Editing a minibinder against 6-carboxy-5,6,7,8-tetrahydropterin synthase

The target is 6-carboxy-5,6,7,8-tetrahydropterin synthase from Bacillota: MVAQNPLRYRALPVSVVKQFTFDAAHRLEAYEGKCAQLHGHTYRLEVEIKGHPDPRGLVIDFNEIKALVERVVLERFDHRYLNDEVPFNTTAENLVVFLYEELAKALRQTPQATDVNLERVRLWETPTSYAEVQREDIIRRETE

The starting minibinder is: QVTEEELEDLFRRLARHDPNPRFLARILRKAFRRDRARKDRGRFKSVHRMFREIERLLEELER

Predicted complex (target, then binder):
């Protein structure tokens, strides 16, 4: 039996959430009118990681989330032409699925993240419009 | 090859247009300066593509 560290209050699952922004340009393919033209967005990315607090009382250090997202997403997408960065049409729906998969892969490779999962990724294309992927939907796809 | 002068020329043309072209100019300027400073050869290709796409947009707007 491993004794509990007094720095932790409860060992119940908790979600931690962090948001980021990046500016990028893109063009939508197979679309008519003004949306087919090159345009830019300030995207907002929301990342939710869920797990049990470790003996320090942390699900994951917020600075670790920051480092993960900076390396995996921002270095690739911030101030970039998205059509050069991904091999698919750059809809919010396609981008958010891609970001979920890349972040989940990187999280699994992170030594400090031993009892956590990527629960949800939300990508805002405008201040009022977003697309979102939940872990449950990804797991369902993988078992089909 | 895109020069600094060509880039500034493009920005002056873009400044005449409503927010989207000016926003794109800011994106391109930062990408250009960052990628030159880092000597990132893969990113230079992306910057040149974005420059050409913005030129195409301007031609459409000025037609």
């Amino acid at each position: 039996m491993v004794a509990q560290n007094p720095l932790r209050y409860r060992a119940l699952p908790v979600s931690v959430v962090k948001q980021f922004t990046f500016d990028a340009a893109h063009r939508l393919e197979a679309y008519e009118g003004k949306c087919a033209q090159l345009h830019g967005h300030t995207y907002r990315l929301e990342v939710e990681i869920k797990g049990h607090p470790d003996p320090r009382g942390l699900v994951i250090d917020f600075n670790e989330i920051k480092a993960l997202v900076e390396r995996v997403v921002l270095e690739r997408f911030d101030h970039r032409y998205l059509n050069d960065e991904v091999p698919f049409n750059t809809t919010a729906e396609n981008l958010v699925v891609f970001l979920y998969e890349e972040l989940a892969k990187a999280l699994r490779q992170t030594p400090q993240a031993t009892d956590v999962n990527l629960e949800r990724v939300r990508l805002w294309e405008t201040p009022t419009s977003y697309a979102e992927v939940q872990r449950e939907d990804i797991i369902r796809r993988e078992t089909e | 090859q895109v020069t600094e002068e060509e880039l500034e020329d493009l920005f002056r043309r873009l400044a005449r247009h409503d927010p989207n072209p000016r926003f794109l100019a800011r994106i391109l300027r930062k990408a250009f300066r960052r990628d030159r400073a880092r000597k990132d050869r893969g990113r230079f290709k992306s910057v040149h593509r974005m420059f050409r796409e913005i030129e195409r947009l301007l031609e459409e707007l000025e037609r």

All structures and binding effects described here are predicted by computation, and none has been measured in a laboratory.

Round 1. Does F23L, in the binder's second helix, sacrifice binding strength?

Prediction: No, computed strength improves over the starting design. Leu23 rests against target Asp23, Gly40 and His41, just as Phe23 did. Elsewhere, binder Ile27 reaches target Ala25 and binder Ser46 meets target Asp84, while binder Glu53 leaves target Tyr81 and binder Arg56 is no longer near the like-charged target Arg27. The smaller side chain may let the helices settle more comfortably. The edit is kept.

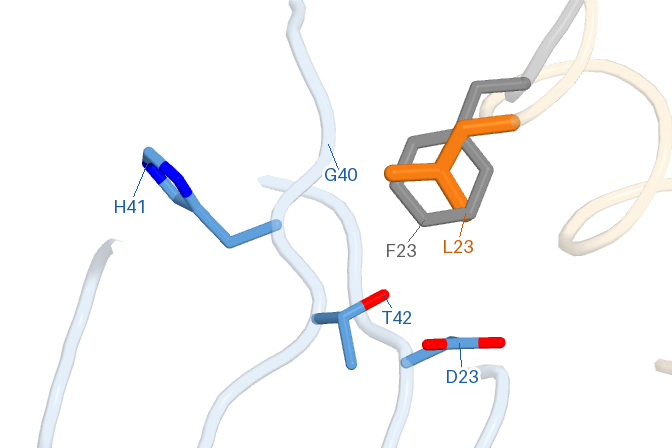
F23L beside target Asp23, Gly40, His41 and Thr42, with the old side chain in gray, the new one in orange and target residues in blue. The close-ups each come from a single predicted structure, whose polar contacts are dashed; the text follows the consensus of the predictions, so the two can differ.

Round 2. Is binding to the target diminished by F44L, in the third helix?

Prediction: No; modelled binding is enhanced. Neither Phe44 nor Leu44 has a lasting contact with the target, so the benefit is probably indirect. Binder Arg38 gains a salt bridge to target Glu75 and binder Arg43 comes against target Glu85, although binder Leu24 loses touch with target His39. F44L is carried forward.

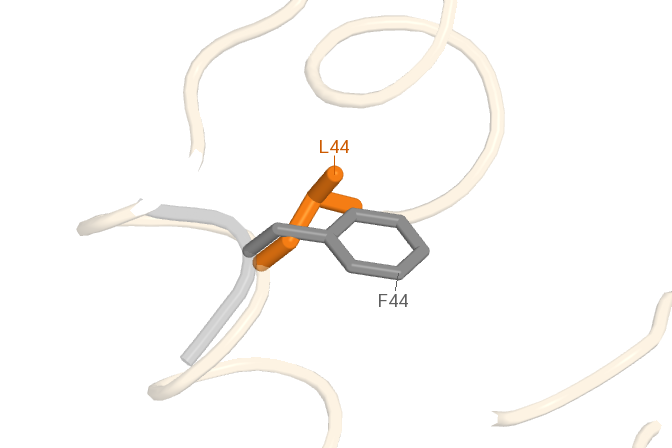
F44L, with no target residue near enough to draw.

Round 3. Would M50L, in the third helix, tighten or loosen the grip on the target?

Prediction: Neither, likely. Leucine lies against target Leu38 and Tyr81 as methionine did, so one hydrophobic side chain seems to stand in for another. Binder Glu53 regains target Tyr81, while binder Arg43 loses its packing against target Glu85. The best design so far retains Met50.

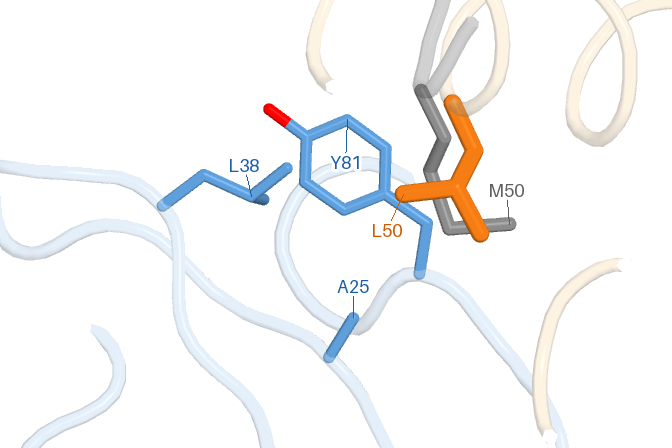
M50L with target Ala25, Leu38 and Tyr81.

Round 4. True or false: L14A, in the first helix, makes the design a weaker binder.

Prediction: False, it is expected to become a stronger one. Position 14 has no consistent target contact before or after. The gains appear in the second helix, where binder Asn20 picks up a hydrogen bond to the backbone of target Gly40, and binder Leu24 meets target Ala25 and His39. Trimming the leucine may allow that helix to seat differently. L14A joins the design.

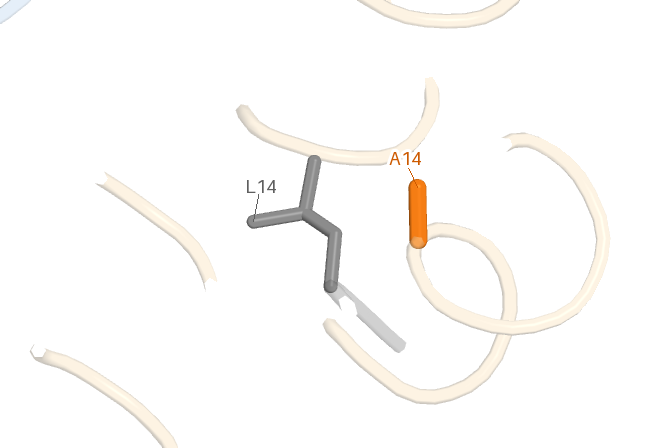
L14A, with no target residue in drawing range.

Round 5. Can the D35Y variant, edited in the second helix, out-bind the best design so far?

Prediction: No, its computed binding falls short. Binder Asp35 forms a salt bridge with target Arg80, whereas the neutral tyrosine finds no stable partner. Binder Asp40 pairs with that arginine instead, and binder Arg38 no longer brings a like charge close to it, but these changes apparently do not repay the loss. Asp35 stays.

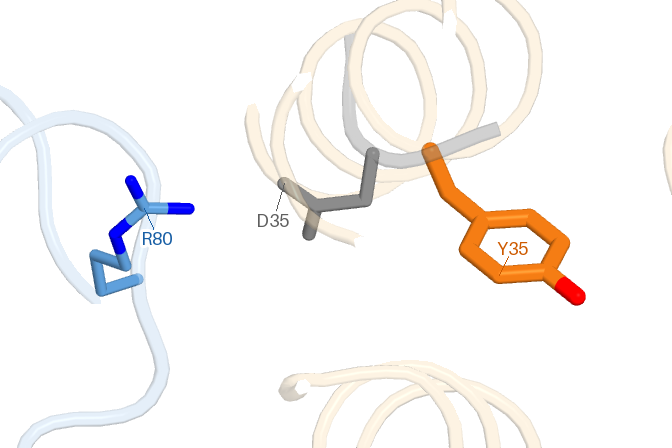
D35Y and target Arg80.

Round 6. How, does V47A in the third helix fare against the best design so far?

Prediction: It fares about equally. Neither valine nor alanine engages the target steadily here. Binder Ile27 loses contact with target Ala25, and binder Glu60 loses its hydrogen bond to target Gln37, which suggests that those particular contacts are dispensable. The edit is not adopted.

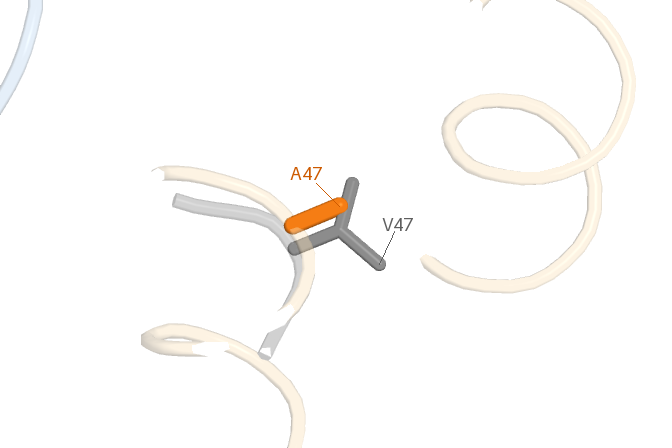
V47A, with no target residue close enough to appear.

Round 7. Does N20V, in the second helix, sacrifice binding strength?

Prediction: Yes, predicted strength is sacrificed. Binder Asn20 leans on target His39 and hydrogen-bonds to the backbone of target Gly40. Valine keeps neither interaction. Its branched hydrocarbon side chain cannot form hydrogen bonds, which plausibly makes it a poor partner for exposed backbone. Asn20 is retained.

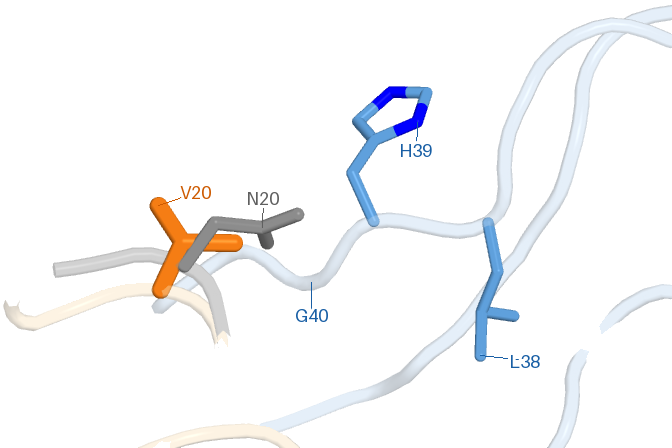
N20V with target Leu38, His39 and Gly40.

Round 8. Is binding diminished in the R43G variant, edited in the third helix?

Prediction: Yes, modelled binding is diminished. Binder Arg43 forms a salt bridge with target Glu85 and lies against target Arg80 despite their shared charge. Glycine only grazes that arginine. Binder Leu23 and Ile27 also lose target Asp23 and Ala25, respectively, while binder Arg34 gains packing against target His79 and binder Asp40 pairs with target Arg80. The missing bridge to the glutamate and glycine's tendency to destabilize helices could both contribute. Arg43 stays.

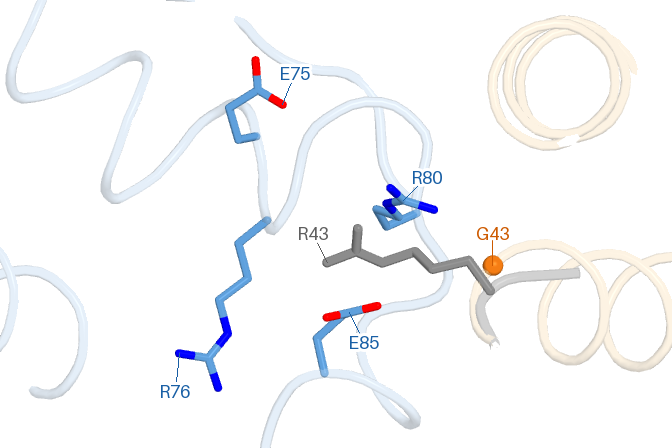
R43G with target Glu75, Arg76, Arg80 and Glu85.

Round 9. Would R34A, in the second helix, tighten or loosen the grip?

Prediction: It is expected to loosen it. Binder Arg34 hydrogen-bonds to the backbone of target Asp78 and His79, whereas alanine merely brushes the histidine. The edit removes a positive charge near target Arg80, and binder Arg43 gains a hydrogen bond to the backbone of target Glu75, yet the original bonds appear to be worth more. The edit is dropped.

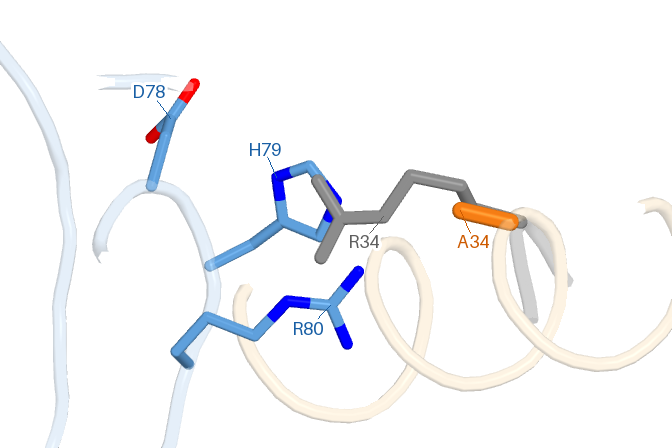
R34A beside target Asp78, His79 and Arg80.

Round 10. True or false: I54P, in the third helix, makes the design a weaker binder.

Prediction: True, its computed binding becomes far weaker. Binder Ile54 sits against target Leu38; proline gives up that contact, and the binder shifts on the target. Binder Asn20 loses its bond to target Gly40, and binder Leu23 leaves target Gly40 and His41. In the new position, binder Asp18 hydrogen-bonds to target His39 and the Gly40 backbone, and binder Leu28 meets target Leu38. Proline lacks the backbone hydrogen that a helix needs, so distortion is a likely cause. Ile54 remains.

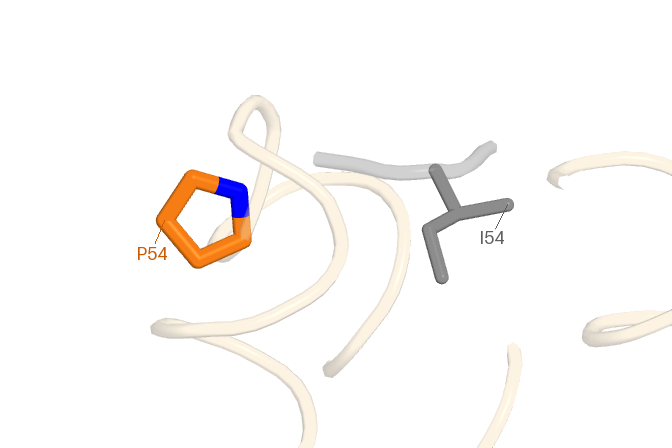
I54P, with the earlier binder superimposed on the variant's pose and no target residue near enough to draw.

Round 11. Can the E53I variant, also edited in the third helix, out-bind the best design so far?

Prediction: No, it is predicted to fall far short. Binder Glu53 currently touches target Leu38, and in the starting design it also paired with target Arg27. The isoleucine variant cannot be placed reliably on the target, so there are no new contacts to explain the result. One possibility is that this spot prefers an acidic group to a branched hydrocarbon. The edit is discarded.

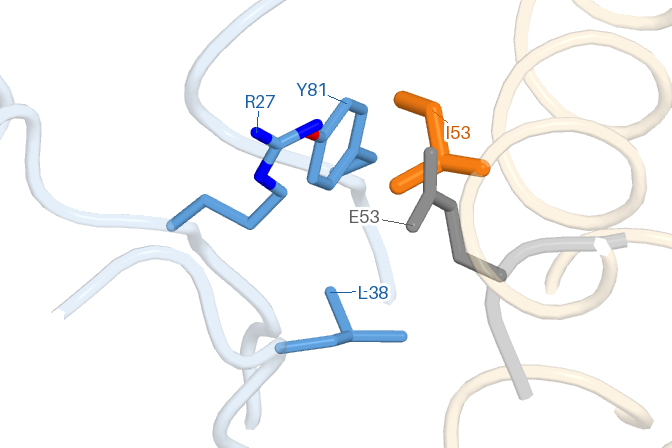
E53I with target Arg27, Leu38 and Tyr81.

Round 12. How does L23H, in the second helix, compare with the best design so far?

Prediction: It fares about equally. Binder Leu23 contacts target Asp23, Gly40 and His41. Histidine stays against target His41 and hydrogen-bonds to target Asp23, but the glycine contact goes, as does that between binder Ile27 and target Ala25. The polar bond may roughly offset the lost packing. Leu23 stays.

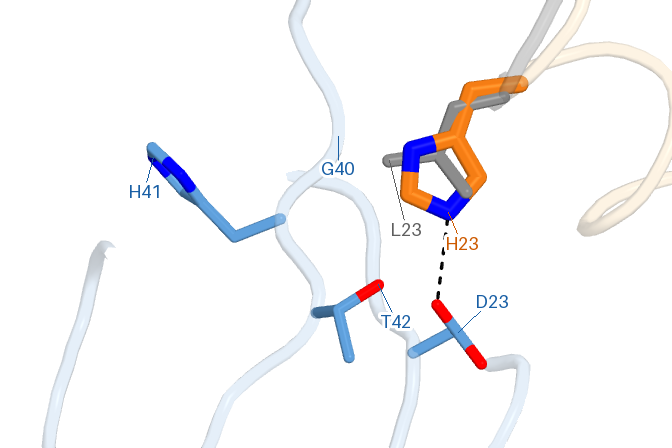
L23H with target Asp23, Gly40, His41 and Thr42.

Round 13. Does F11E+P19A+E53D, with edits in the first, second and third helices respectively, sacrifice binding strength?

Prediction: No, predicted strength improves. Binder positions 11 and 19 have no persistent target contact in either form. Where binder Glu53 touched target Leu38, the shorter Asp53 forms a salt bridge with target Arg27 and both hydrogen-bonds to and rests against target Tyr81. Binder Glu60 loses its bond to target Gln37. The aspartate offers a visible explanation, but none of the edits is tested alone, so the credit cannot be assigned. All three are carried forward.

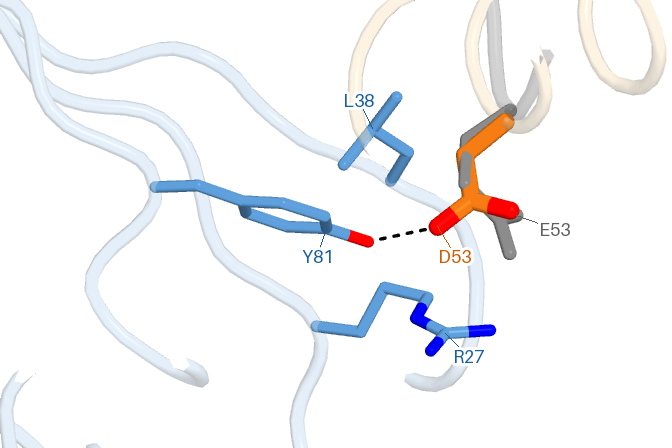
E53D with target Arg27, Leu38 and Tyr81.

Round 14. Is binding diminished by R26K, in the second helix?

Prediction: No, computed binding is essentially undiminished. Binder Arg26 only skims target His79, and lysine makes similarly faint contact with target Asp23 and His79. Exchanging positive side chains at the rim of the interface seems to matter little. Arg26 is retained.

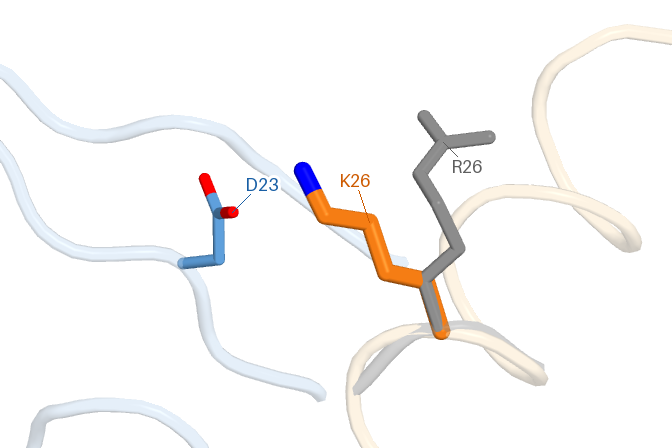
R26K and target Asp23.

Round 15. Would L24H, in the second helix, tighten or loosen the grip?

Prediction: It would greatly loosen the modelled grip. Binder Leu24 nestles among target Ala25, Leu38, His39 and Gly40. Histidine keeps all but the alanine and adds a hydrogen bond to the glycine's backbone, while binder Arg49 loses contact with target Tyr81. A flat, polar ring probably fits this patch less well than leucine does, even with the added bond. The edit is dropped.

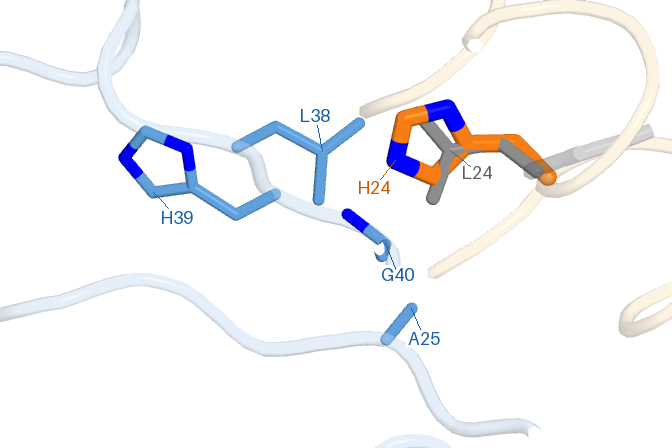
L24H among target Ala25, Leu38, His39 and Gly40.

Round 16. True or false: L24N, at the same position, makes the design a weaker binder.

Prediction: True, it is expected to be much weaker. Of leucine's packing partners, asparagine keeps only target Leu38, although it hydrogen-bonds to the backbone of target Gly40. Binder Arg49 again leaves target Tyr81, and binder Glu60 recovers its bond to target Gln37. Asparagine is close to leucine in size, which suggests that hydrophobic character matters here. Leu24 stays.

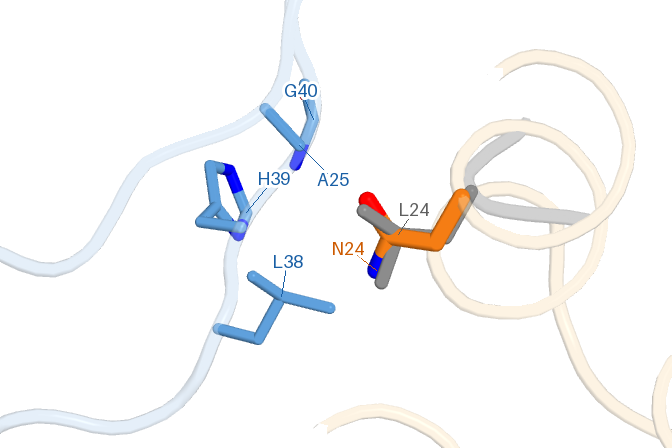
L24N with target Ala25, Leu38, His39 and Gly40.

Round 17. Can M50L, made in the third helix as it now stands, out-bind the best design so far?

Prediction: Yes, it is predicted to. Binder Met50 now touches only target Tyr81, whereas leucine reaches target Ala25 and Leu38 as well. In round 3 the same edit added no partners at this position and produced a tie. The edits adopted since then may have changed how this helix sits, giving leucine a hydrophobic gap to fill. This time M50L is kept.

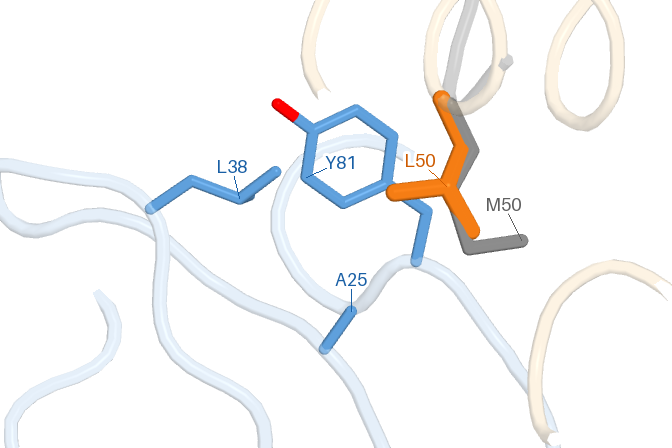
M50L beside target Ala25, Leu38 and Tyr81.

Round 18. Briefly, how does L24Y in the second helix fare against the best design so far?

Prediction: It fares far worse. Tyrosine retains leucine's contacts with target Leu38, His39 and Gly40 and hydrogen-bonds to the glycine's backbone, but misses target Ala25. Binder Asn20 also loses its packing against target His39 and its bonds to the backbone of target Leu38 and Gly40, perhaps crowded out by the ring. Histidine, asparagine and tyrosine all add polarity and all lose the alanine contact, pointing to a need for a snug aliphatic side chain. Leu24 remains.

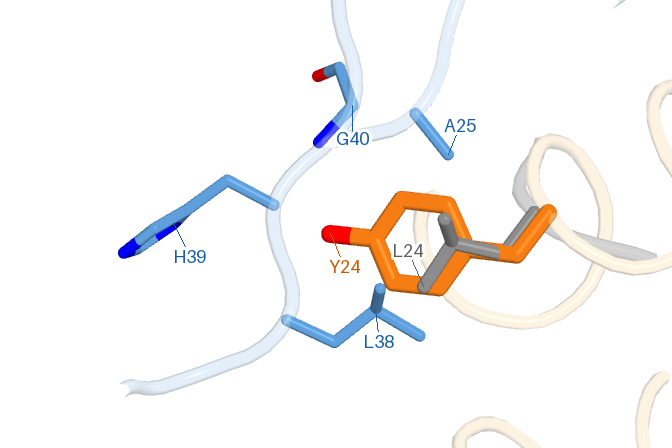
L24Y among target Ala25, Leu38, His39 and Gly40.

Round 19. Does K30R, in the second helix, sacrifice binding strength?

Prediction: No, computed strength is about preserved. Arginine lies against target His79 just as lysine does, so either long, positive side chain appears to serve. Lys30 is retained.

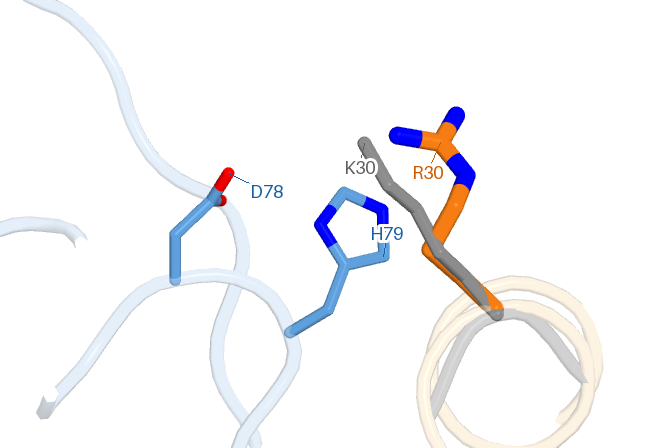
K30R with target Asp78 and His79.

The best design overall comes from round 17, carries F11E+L14A+P19A+F23L+F44L+M50L+E53D, and is predicted to bind far better than the starting design, with a confidently modelled interface.

Its sequence is: QVTEEELEDLERRAARHDANPRLLARILRKAFRRDRARKDRGRLKSVHRLFRDIERLLEELER

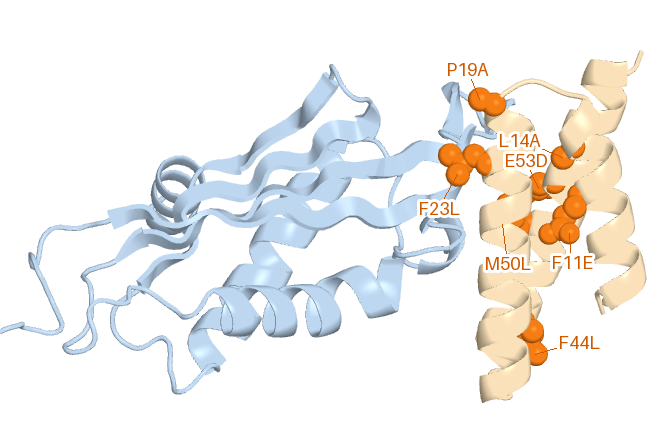
The whole final complex, with the target in pale blue, the binder in pale orange and the side chains that differ from the start as orange spheres.

The predictions favor a binder whose second and third helices bring aliphatic side chains to the patch around target Ala25, Leu38 and Tyr81. Binder Leu24 is strongly preferred to every replacement tried, and is joined by binder Ile27, Ile54 and, in the final setting, Leu50. Binder position 23, facing target Asp23 and His41, is more tolerant: leucine does better than phenylalanine, and histidine does about as well as leucine.

Around that patch, the predictions favor polar side chains with specific partners. Binder Asn20 and Arg34 hydrogen-bond to the target backbone, at Leu38 and Gly40 and at Asp78 and His79 respectively. Binder Asp35 pairs with target Arg80, and binder Arg43 with target Glu85. An acid suits binder position 53, near target Arg27 and Tyr81, although aspartate is tested only alongside other edits. Away from the interface, the smaller binder residues Ala14 and Leu44 also help, while swapping lysine and arginine at binder positions 26 and 30 changes little.

The predictions disfavor polar or aromatic replacements for binder Leu24, even ones that add a hydrogen bond, along with isoleucine at binder position 53, proline in the helix at 54, and removal of the hydrogen-bonding or charged groups at 20, 34, 35 and 43.